# Stepwise changes to a minibinder for an isochorismatase-like domain protein from Nostocaceae

The target is an isochorismatase-like domain-containing protein from Nostocaceae.

Target sequence: MSEILLVVDMQNGFMPNKCRHIIPTVIKLIERFLEAGKLVEFTKFINTADSNYVKLIHWSSLIREPETSIIDELQPYIHNIFDKPYYSAFTENFSSFILINQISKIYLCGVETDSCIFKTAIDSFERGIEPVIIEDACFSAGGQQAHDAGIFLLKRNIGKNQIQMSNQILENIS

Starting binder: MDELLNTPATQKLLRRIAREIRKFRNGEASFPEVQRRAFRAIKRYENRGEITEEQFLALIFHFRRSASEVENQ

Predicted starting complex, target first:
Amino acid sequence: MSEILLVVDMQNGFMPNKCRHIIPTVIKLIERFLEAGKLVEFTKFINTADSNYVKLIHWSSLIREPETSIIDELQPYIHNIFDKPYYSAFTENFSSFILINQISKIYLCGVETDSCIFKTAIDSFERGIEPVIIEDACFSAGGQQAHDAGIFLLKRNIGKNQIQMSNQILENIS
Amino acid sequence: MDELLNTPATQKLLRRIAREIRKFRNGEASFPEVQRRAFRAIKRYENRGEITEEQFLALIFHFRRSASEVENQ
Repeated sequence: MSEILLVVDMQNGFMPNKCRHIIPTVIKLIERFLEAGKLVEFTKFINTADSNYVKLIHWSSLIREPETSIIDELQPYIHNIFDKPYYSAFTENFSSFILINQISKIYLCGVETDSCIFKTAIDSFERGIEPVIIEDACFSAGGQQAHDAGIFLLKRNIGKNQIQMSNQILENIS
Repeated sequence: MDELLNTPATQKLLRRIAREIRKFRNGEASFPEVQRRAFRAIKRYENRGEITEEQFLALIFHFRRSASEVENQ
């Protein structure tokens, strides 16, 4: 019954120059969902020095502020923040929130298309919760090629009809 | 922030937000209902040019923080 816009990992450490172009679209979506009385919530990826991101990928960003903070442009819209130490948003806290609010559909925007967005969409799908990827409100620090690869695999794995553009969402949310 | 939100229009919206938060606190309206009403009121003022974008964002922040405080208490 209930639907949510999940704004994924829009944090300073993910927002060098490559991903910033989605910010206006993400804001439009947030405001439309707020106007419709729909849920809008946020995730934060929090890395640690002993994580596999550090050990195996040699990536030590997003361990502490200010890298971990959600970007300034989105700060006015924050209500809940669901911290996660891995790609998927489905921690115990988020999973409990989903259950309590009887959420049947998750609209995904933010970063990164080919990692956190991808894994969250797959987990949502496998839990019987419809994931909808708002393609033009997602991107990847790996650039266009990484984004396109993520979208390609998402179409195969969650269905092409679950990949939508923001203008479809903005027109149809009520 | 008192100076940013110290115009007749922003004061009117602060009173509207306070009424909606009171309804939420008292269990008289659900969070989605008060969010919809507060957001629509604030956005309408911005669309009419009665508040600036900076004032709009500050009022949204105030509403969402106030609602969060109710939920945590």

Every structure and every binding outcome described here is computed; nothing has been measured.

## Gln35Lys/Lys43Met/Phe61Asn

The first step makes three replacements in the starting design, which serves as the first running best. The triple variant ranks far worse, so the starting design stays. In it, Gln35 on helix 2 packs on the target's Leu34 and its side chain hydrogen-bonds to the backbone of Lys38. Lys43 forms a salt bridge with the target's Glu31, and Phe61 on helix 3 packs on Pro76. The model finds no dependable placement for the variant. One likely factor is that Met43 has no charge to offer Glu31, but the three changes can't be separated.

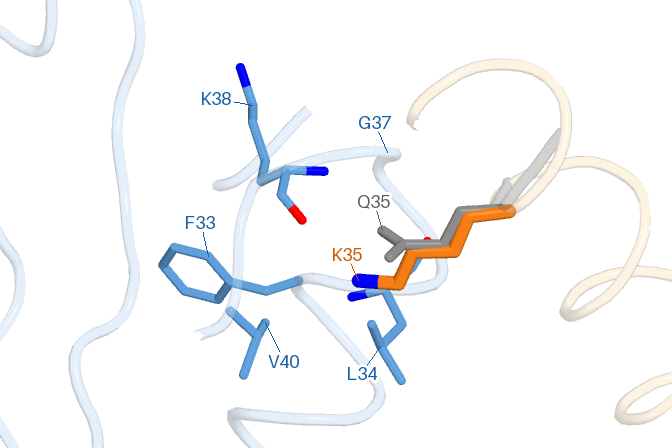
Binder Gln35Lys near the target's Leu34 and Lys38, with the old side chain gray, the new one orange and target residues blue; the variant is laid onto the earlier design's pose. Each close-up shows one of several predicted models, with close polar atoms joined by dashes; a bond that most other predictions lack is treated as absent in the text.

## Gln35Leu/Phe61Trp/Glu71Asp

Here Gln35 becomes Leu, Phe61 becomes Trp and Glu71 becomes Asp. Together they are far less likely to bind, by the model, and none is kept. Glu71, late in helix 3, hydrogen-bonds to the target's His79 in the running best. With all three replaced, the binder's position becomes unreliable. Leu35 can still offer a nonpolar surface to Leu34, but its side chain cannot hydrogen-bond to the Lys38 backbone, which may contribute.

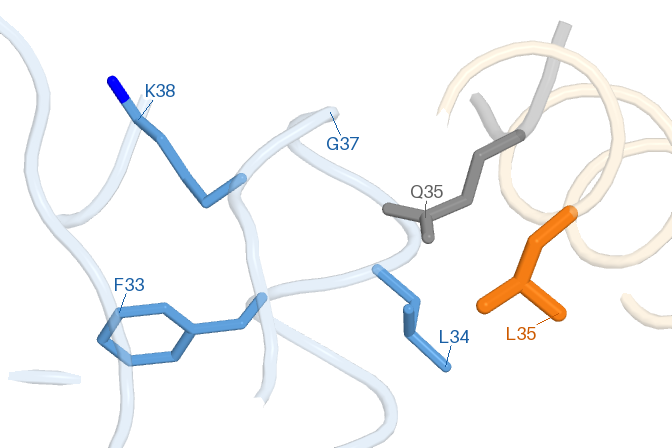
Binder Gln35Leu with the target's Leu34, Gly37 and Lys38.

## Phe56Tyr

This single replacement on helix 3 leaves predicted affinity essentially unchanged, and the running best keeps Phe56. Phe56 packs on the target's Glu31. Tyr56 keeps that packing and adds a hydrogen bond to the same residue. Elsewhere, the binder's Phe31 gains packing on Leu39 while Leu57 loses its packing on Tyr77. The added hydroxyl suits an acidic neighbor, but its benefit is probably offset by such small losses.

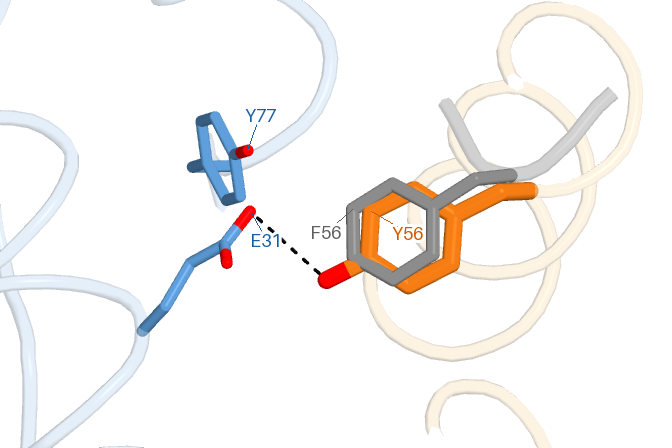
Binder Phe56Tyr beside the target's Glu31 and Tyr77.

## Phe39Trp/Ile60Pro/Arg64Ser

Three positions change at once: Phe39 on helix 2, and Ile60 and Arg64 on helix 3. The result is predicted to bind far more weakly and is dropped. Phe39 packs on the target's Glu31, Leu34 and Glu35, and Ile60 packs on Tyr77. Arg64 packs on Tyr77 and His79, and its side chain hydrogen-bonds to the backbone of Val40 and Tyr77. None of this survives in a trustworthy pose. Proline fits poorly inside a helix, so Pro60 may disturb helix 3, though the blame can't be assigned.

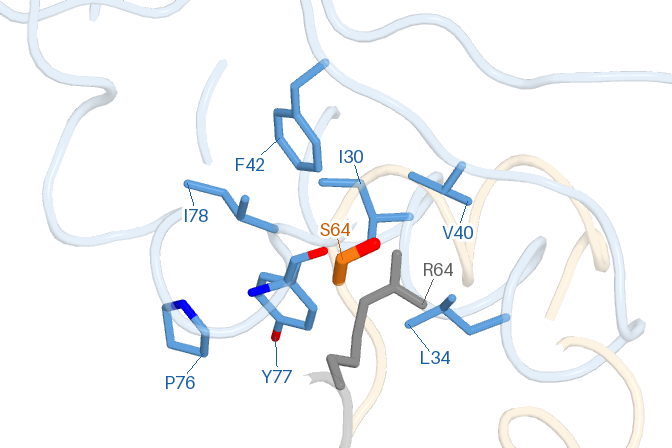
Binder Arg64Ser near the target's Val40 and Tyr77, laid onto the earlier design's pose.

## Arg64Trp

Now Arg64 alone becomes Trp. The variant underperforms by a wide margin in silico, and Arg64 remains. This time the loss belongs to one replacement: without Arg64 and its contacts with Val40, Tyr77 and His79, the model can no longer place the binder securely. A plausible reason is that a broad, rigid aromatic side chain fits badly where a long, flexible one sat.

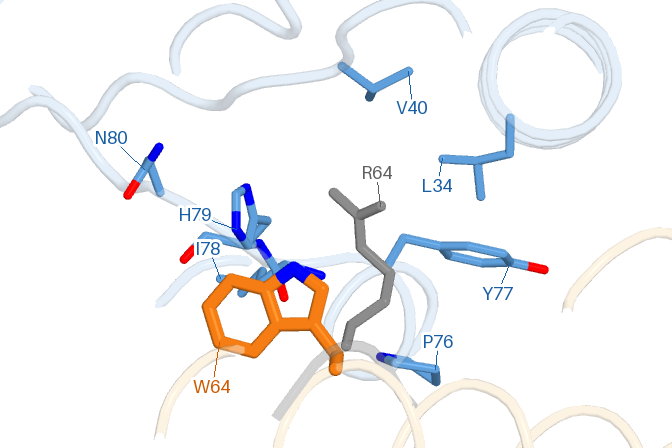
Binder Arg64Trp near the target's Val40, Tyr77 and His79, laid onto the earlier design's pose.

## Phe39Leu/Phe56Tyr/Arg64Gln

This step combines Leu39, Tyr56 and Gln64. Predicted affinity is far lower, and the running best is unchanged. Tyr56 is roughly neutral by itself, so suspicion falls on the other two, alone or together. Leu39 is smaller than Phe, and Gln64 is shorter than Arg and uncharged. That reduced reach may weaken the hold on the target's Leu34 and Tyr77, but no credible pose remains to show how.

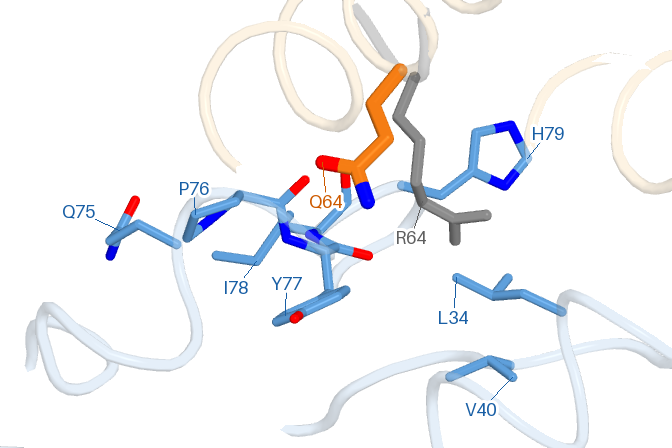
Binder Arg64Gln near the target's Val40, Tyr77 and His79, laid onto the earlier design's pose.

## Arg40Lys

Arg40 on helix 2 becomes Lys, keeping the positive charge. The variant ranks worse, a plain loss rather than a collapse, and Arg40 stays. Arg40 packs on the target's Glu35 and its side chain hydrogen-bonds to that residue's backbone. Lys40 keeps the packing but loses the hydrogen bond. Charge alone is therefore probably not enough here; Arg's larger polar head group seems to matter.

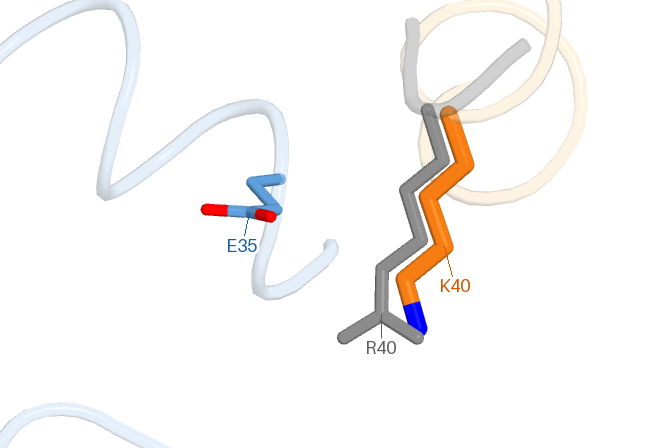
Binder Arg40Lys beside the target's Glu35.

## Phe39Asn

Phe39 is replaced on its own, by Asn. The design is predicted to bind far more weakly, and Phe39 is retained. In the running best its ring covers the target's Glu31, Leu34 and Glu35; with Asn39 the model loses confidence in the whole arrangement. The likely reason is simple: a small polar amide is a poor substitute for a nonpolar side chain against Leu34.

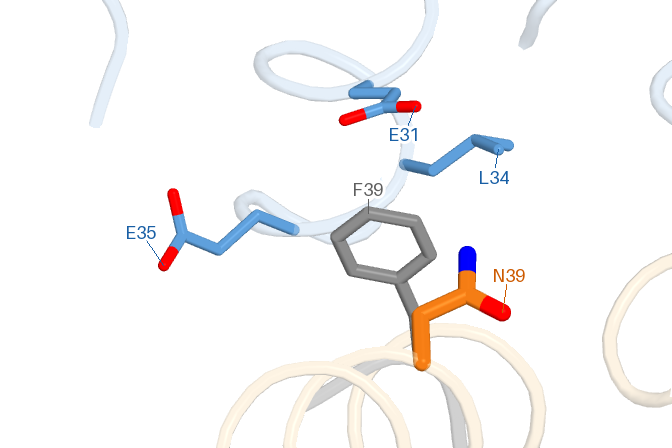
Binder Phe39Asn near the target's Glu31, Leu34 and Glu35, laid onto the earlier design's pose.

## Pro32Gly

Pro32, near the start of helix 2, becomes Gly. This variant ranks far better and becomes the running best, so Gly32 is carried forward. Both residues only graze the target's Gly37. Elsewhere, the binder's Phe31 gains packing on Leu39, and the backbones of Phe61 and the target's Pro76 form a hydrogen bond, while Arg64 gives up packing on Tyr77. These modest shifts don't account for so large a gain. Losing proline's rigid ring may let the chain settle better, but that is a guess.

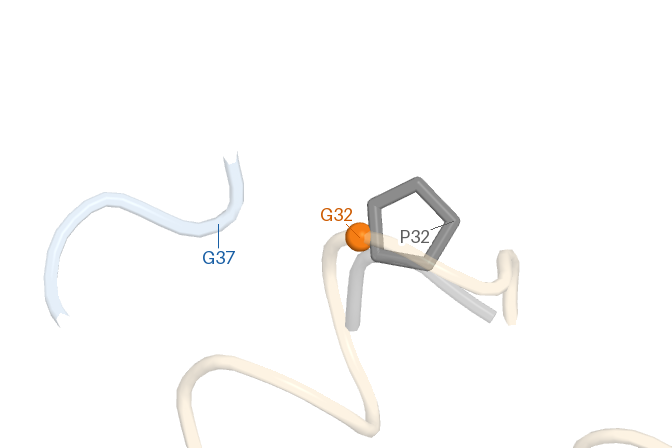
Binder Pro32Gly beside the target's Gly37.

## Phe61His/Ser68Ala

Two helix 3 residues change together: Phe61 to His and Ser68 to Ala. The pair outperforms the running best in silico, and both go forward. His61 keeps the packing on the target's Pro76 and the backbone-to-backbone hydrogen bond with it. Ala68 packs on His79, where Ser68 made only slight contact. A small nonpolar side chain may suit that spot, though the gain can't be divided between the two.

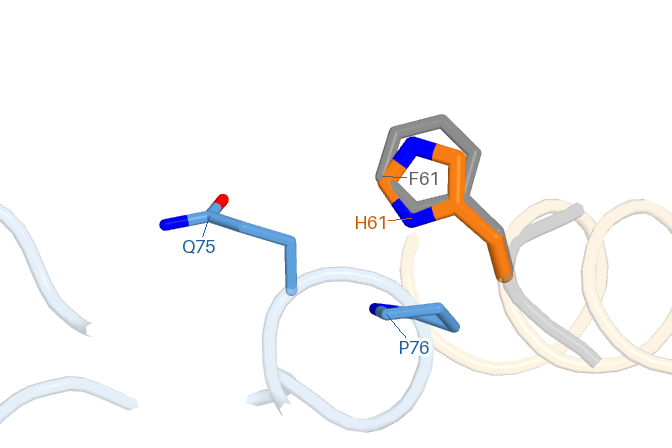
Binder Phe61His with the target's Gln75 and Pro76.

## Arg64Tyr

Arg64 alone becomes Tyr in the new background. The variant is far less likely to bind, by the model, and Arg64 stays. In this running best Arg64 packs on the target's Leu34, Tyr77 and His79 and still hydrogen-bonds to the backbone of Val40 and Tyr77. With Tyr64, no reliable pose emerges. As with Trp, a rigid aromatic ring is probably a poor match for this site, even one carrying a hydroxyl.

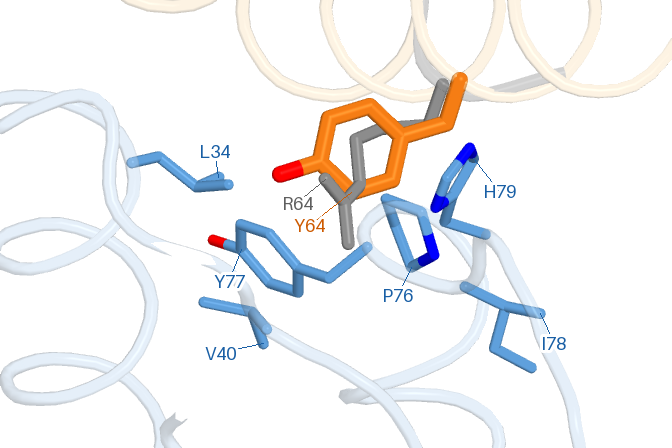
Binder Arg64Tyr near the target's Leu34, Val40 and Tyr77, laid onto the earlier design's pose.

## Lys43Leu/Phe56Lys/Glu71Asp

The replacements are Leu43, Lys56 and Asp71. Their combination ranks far worse and is set aside, although its modelled interface can be read. Leu43 packs on the target's Glu31, Leu34 and Glu35, and Lys56 forms a salt bridge with Glu31. Asp71, however, has no lasting contact, whereas Glu71 hydrogen-bonds to His79. The binder also shifts, and Gln35 trades the backbone of Lys38 for that of Ile78. Asp's shorter side chain may not reach His79, but the trio can't be untangled.

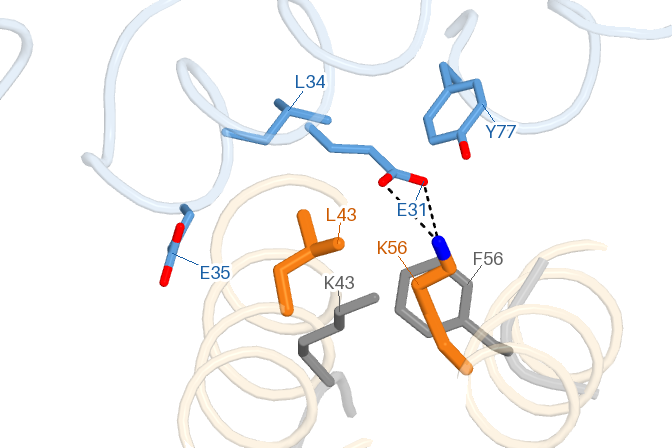
Binder Lys43Leu and Phe56Lys with the target's Glu31, Leu34, Glu35 and Tyr77.

## Phe39Val/Arg64Leu

Val39 and Leu64 enter together, with Phe56 unchanged. Predicted affinity drops sharply, and neither is adopted. The running best loses Phe39's broad packing and Arg64's backbone hydrogen bonds, and the model proposes no pose worth trusting. Two smaller, uncharged side chains may simply provide too little hold in this background.

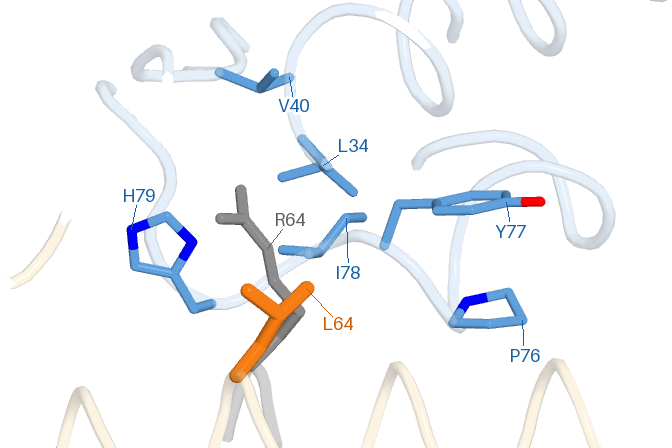
Binder Arg64Leu near the target's Leu34, Val40 and Tyr77.

## Arg40Lys/Ile60Thr/Arg64Glu

This step brings in Lys40, Thr60 and Glu64. The triple variant is predicted to bind far more weakly, and the running best stands. Arg40 is only lightly engaged with the target's Glu35 in this background, while Ile60 packs on Tyr77 and Arg64 makes its usual contacts. All become uncertain. Reversing the charge at position 64 is a plausible contributor, but nothing isolates it.

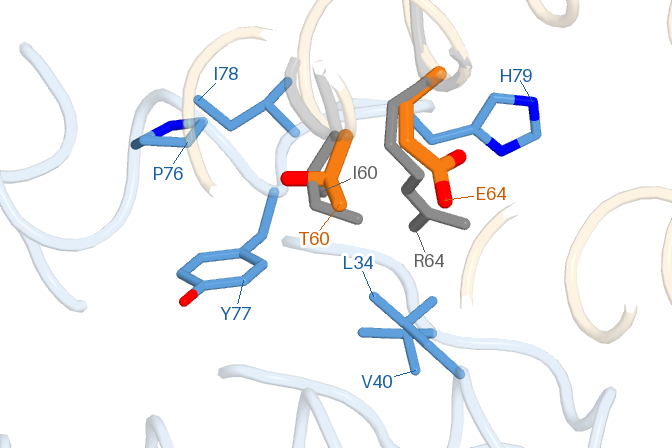
Binder Arg64Glu and Ile60Thr near the target's Tyr77 and His79, laid onto the earlier design's pose.

## Phe39Val/Phe56Lys/Arg64Leu

Val39 and Leu64 return, now with Lys56. The trio ranks better than the running best, and all three are carried forward. Val39 packs on the target's Leu34 and Glu35, and Leu64 keeps packing on Tyr77. Lys56 forms a salt bridge with Glu31. The binder's Arg65 gains side-chain hydrogen bonds to the backbone of Ile78 and His79, and Gln35 gains one to that of Leu34. Since Val39 and Leu64 fail without Lys56 in the same background, Lys56 makes the difference, probably through its charge.

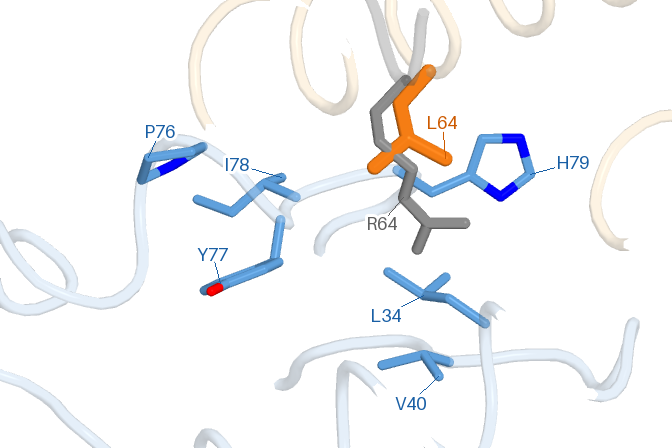
Binder Arg64Leu near the target's Leu34, Val40 and Tyr77.

## Gln35Ala/Lys56His

Gln35 becomes Ala and Lys56 becomes His. The pair ranks far worse, so Gln35 and Lys56 remain. Gln35 had hydrogen bonds to the backbone of the target's Leu34 and Lys38, and Lys56 had its salt bridge with Glu31. Neither can be located with confidence afterwards. Ala's side chain cannot hydrogen-bond, and His is less reliably charged than Lys; either loss might matter.

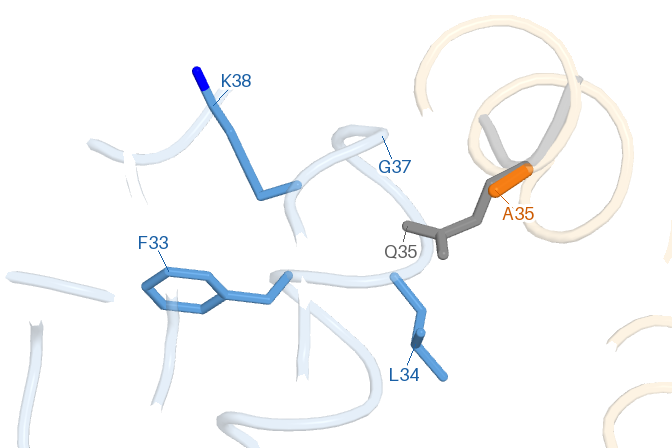
Binder Gln35Ala near the target's Leu34, Gly37 and Lys38, laid onto the earlier design's pose.

## The overall best design

The best design carries Pro32Gly, Phe39Val, Phe56Lys, Phe61His, Arg64Leu and Ser68Ala. It ranks far better than the starting design, with a confidently modelled interface.

Final binder: MDELLNTPATQKLLRRIAREIRKFRNGEASFGEVQRRAVRAIKRYENRGEITEEQKLALIHHFLRSAAEVENQ

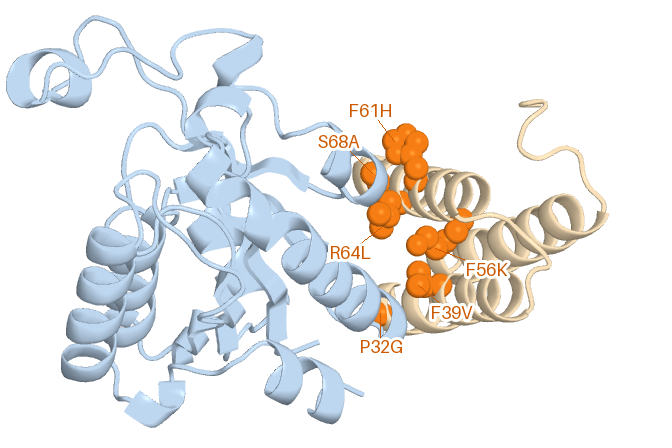
The whole final complex, with the target pale blue, the binder pale orange and the side chains that differ from the start shown as orange spheres.

## What this target wants from a binder

The predictions favor positive charge facing the target's Glu31. Lys56 has the clearest support, since it rescues Val39 and Leu64; Lys43 pairs with the same residue, and its uncharged replacements fail, though always in company.

Helix 2 also needs side chains that can hydrogen-bond to the target's backbone. Gln35 serves Leu34 and Lys38, and Lys, Leu and Ala all fare badly there, each alongside other changes. Arg40 is better than Lys, as a single replacement shows. Position 39 favors a nonpolar side chain against Leu34: Phe works, Val works with Lys56, and Asn alone is very poor.

On helix 3, Leu57 and Ile60 supply nonpolar packing around Tyr77. Position 64 depends on its surroundings: Arg suits the earlier designs and Leu works beside Val39 and Lys56, while Trp and Tyr each fail alone. Glu71 is worth keeping for His79, as Asp appears only in losing combinations. His61 and Ala68 are favored as a pair. Gly32 is strongly favored over Pro, for reasons the contacts leave open.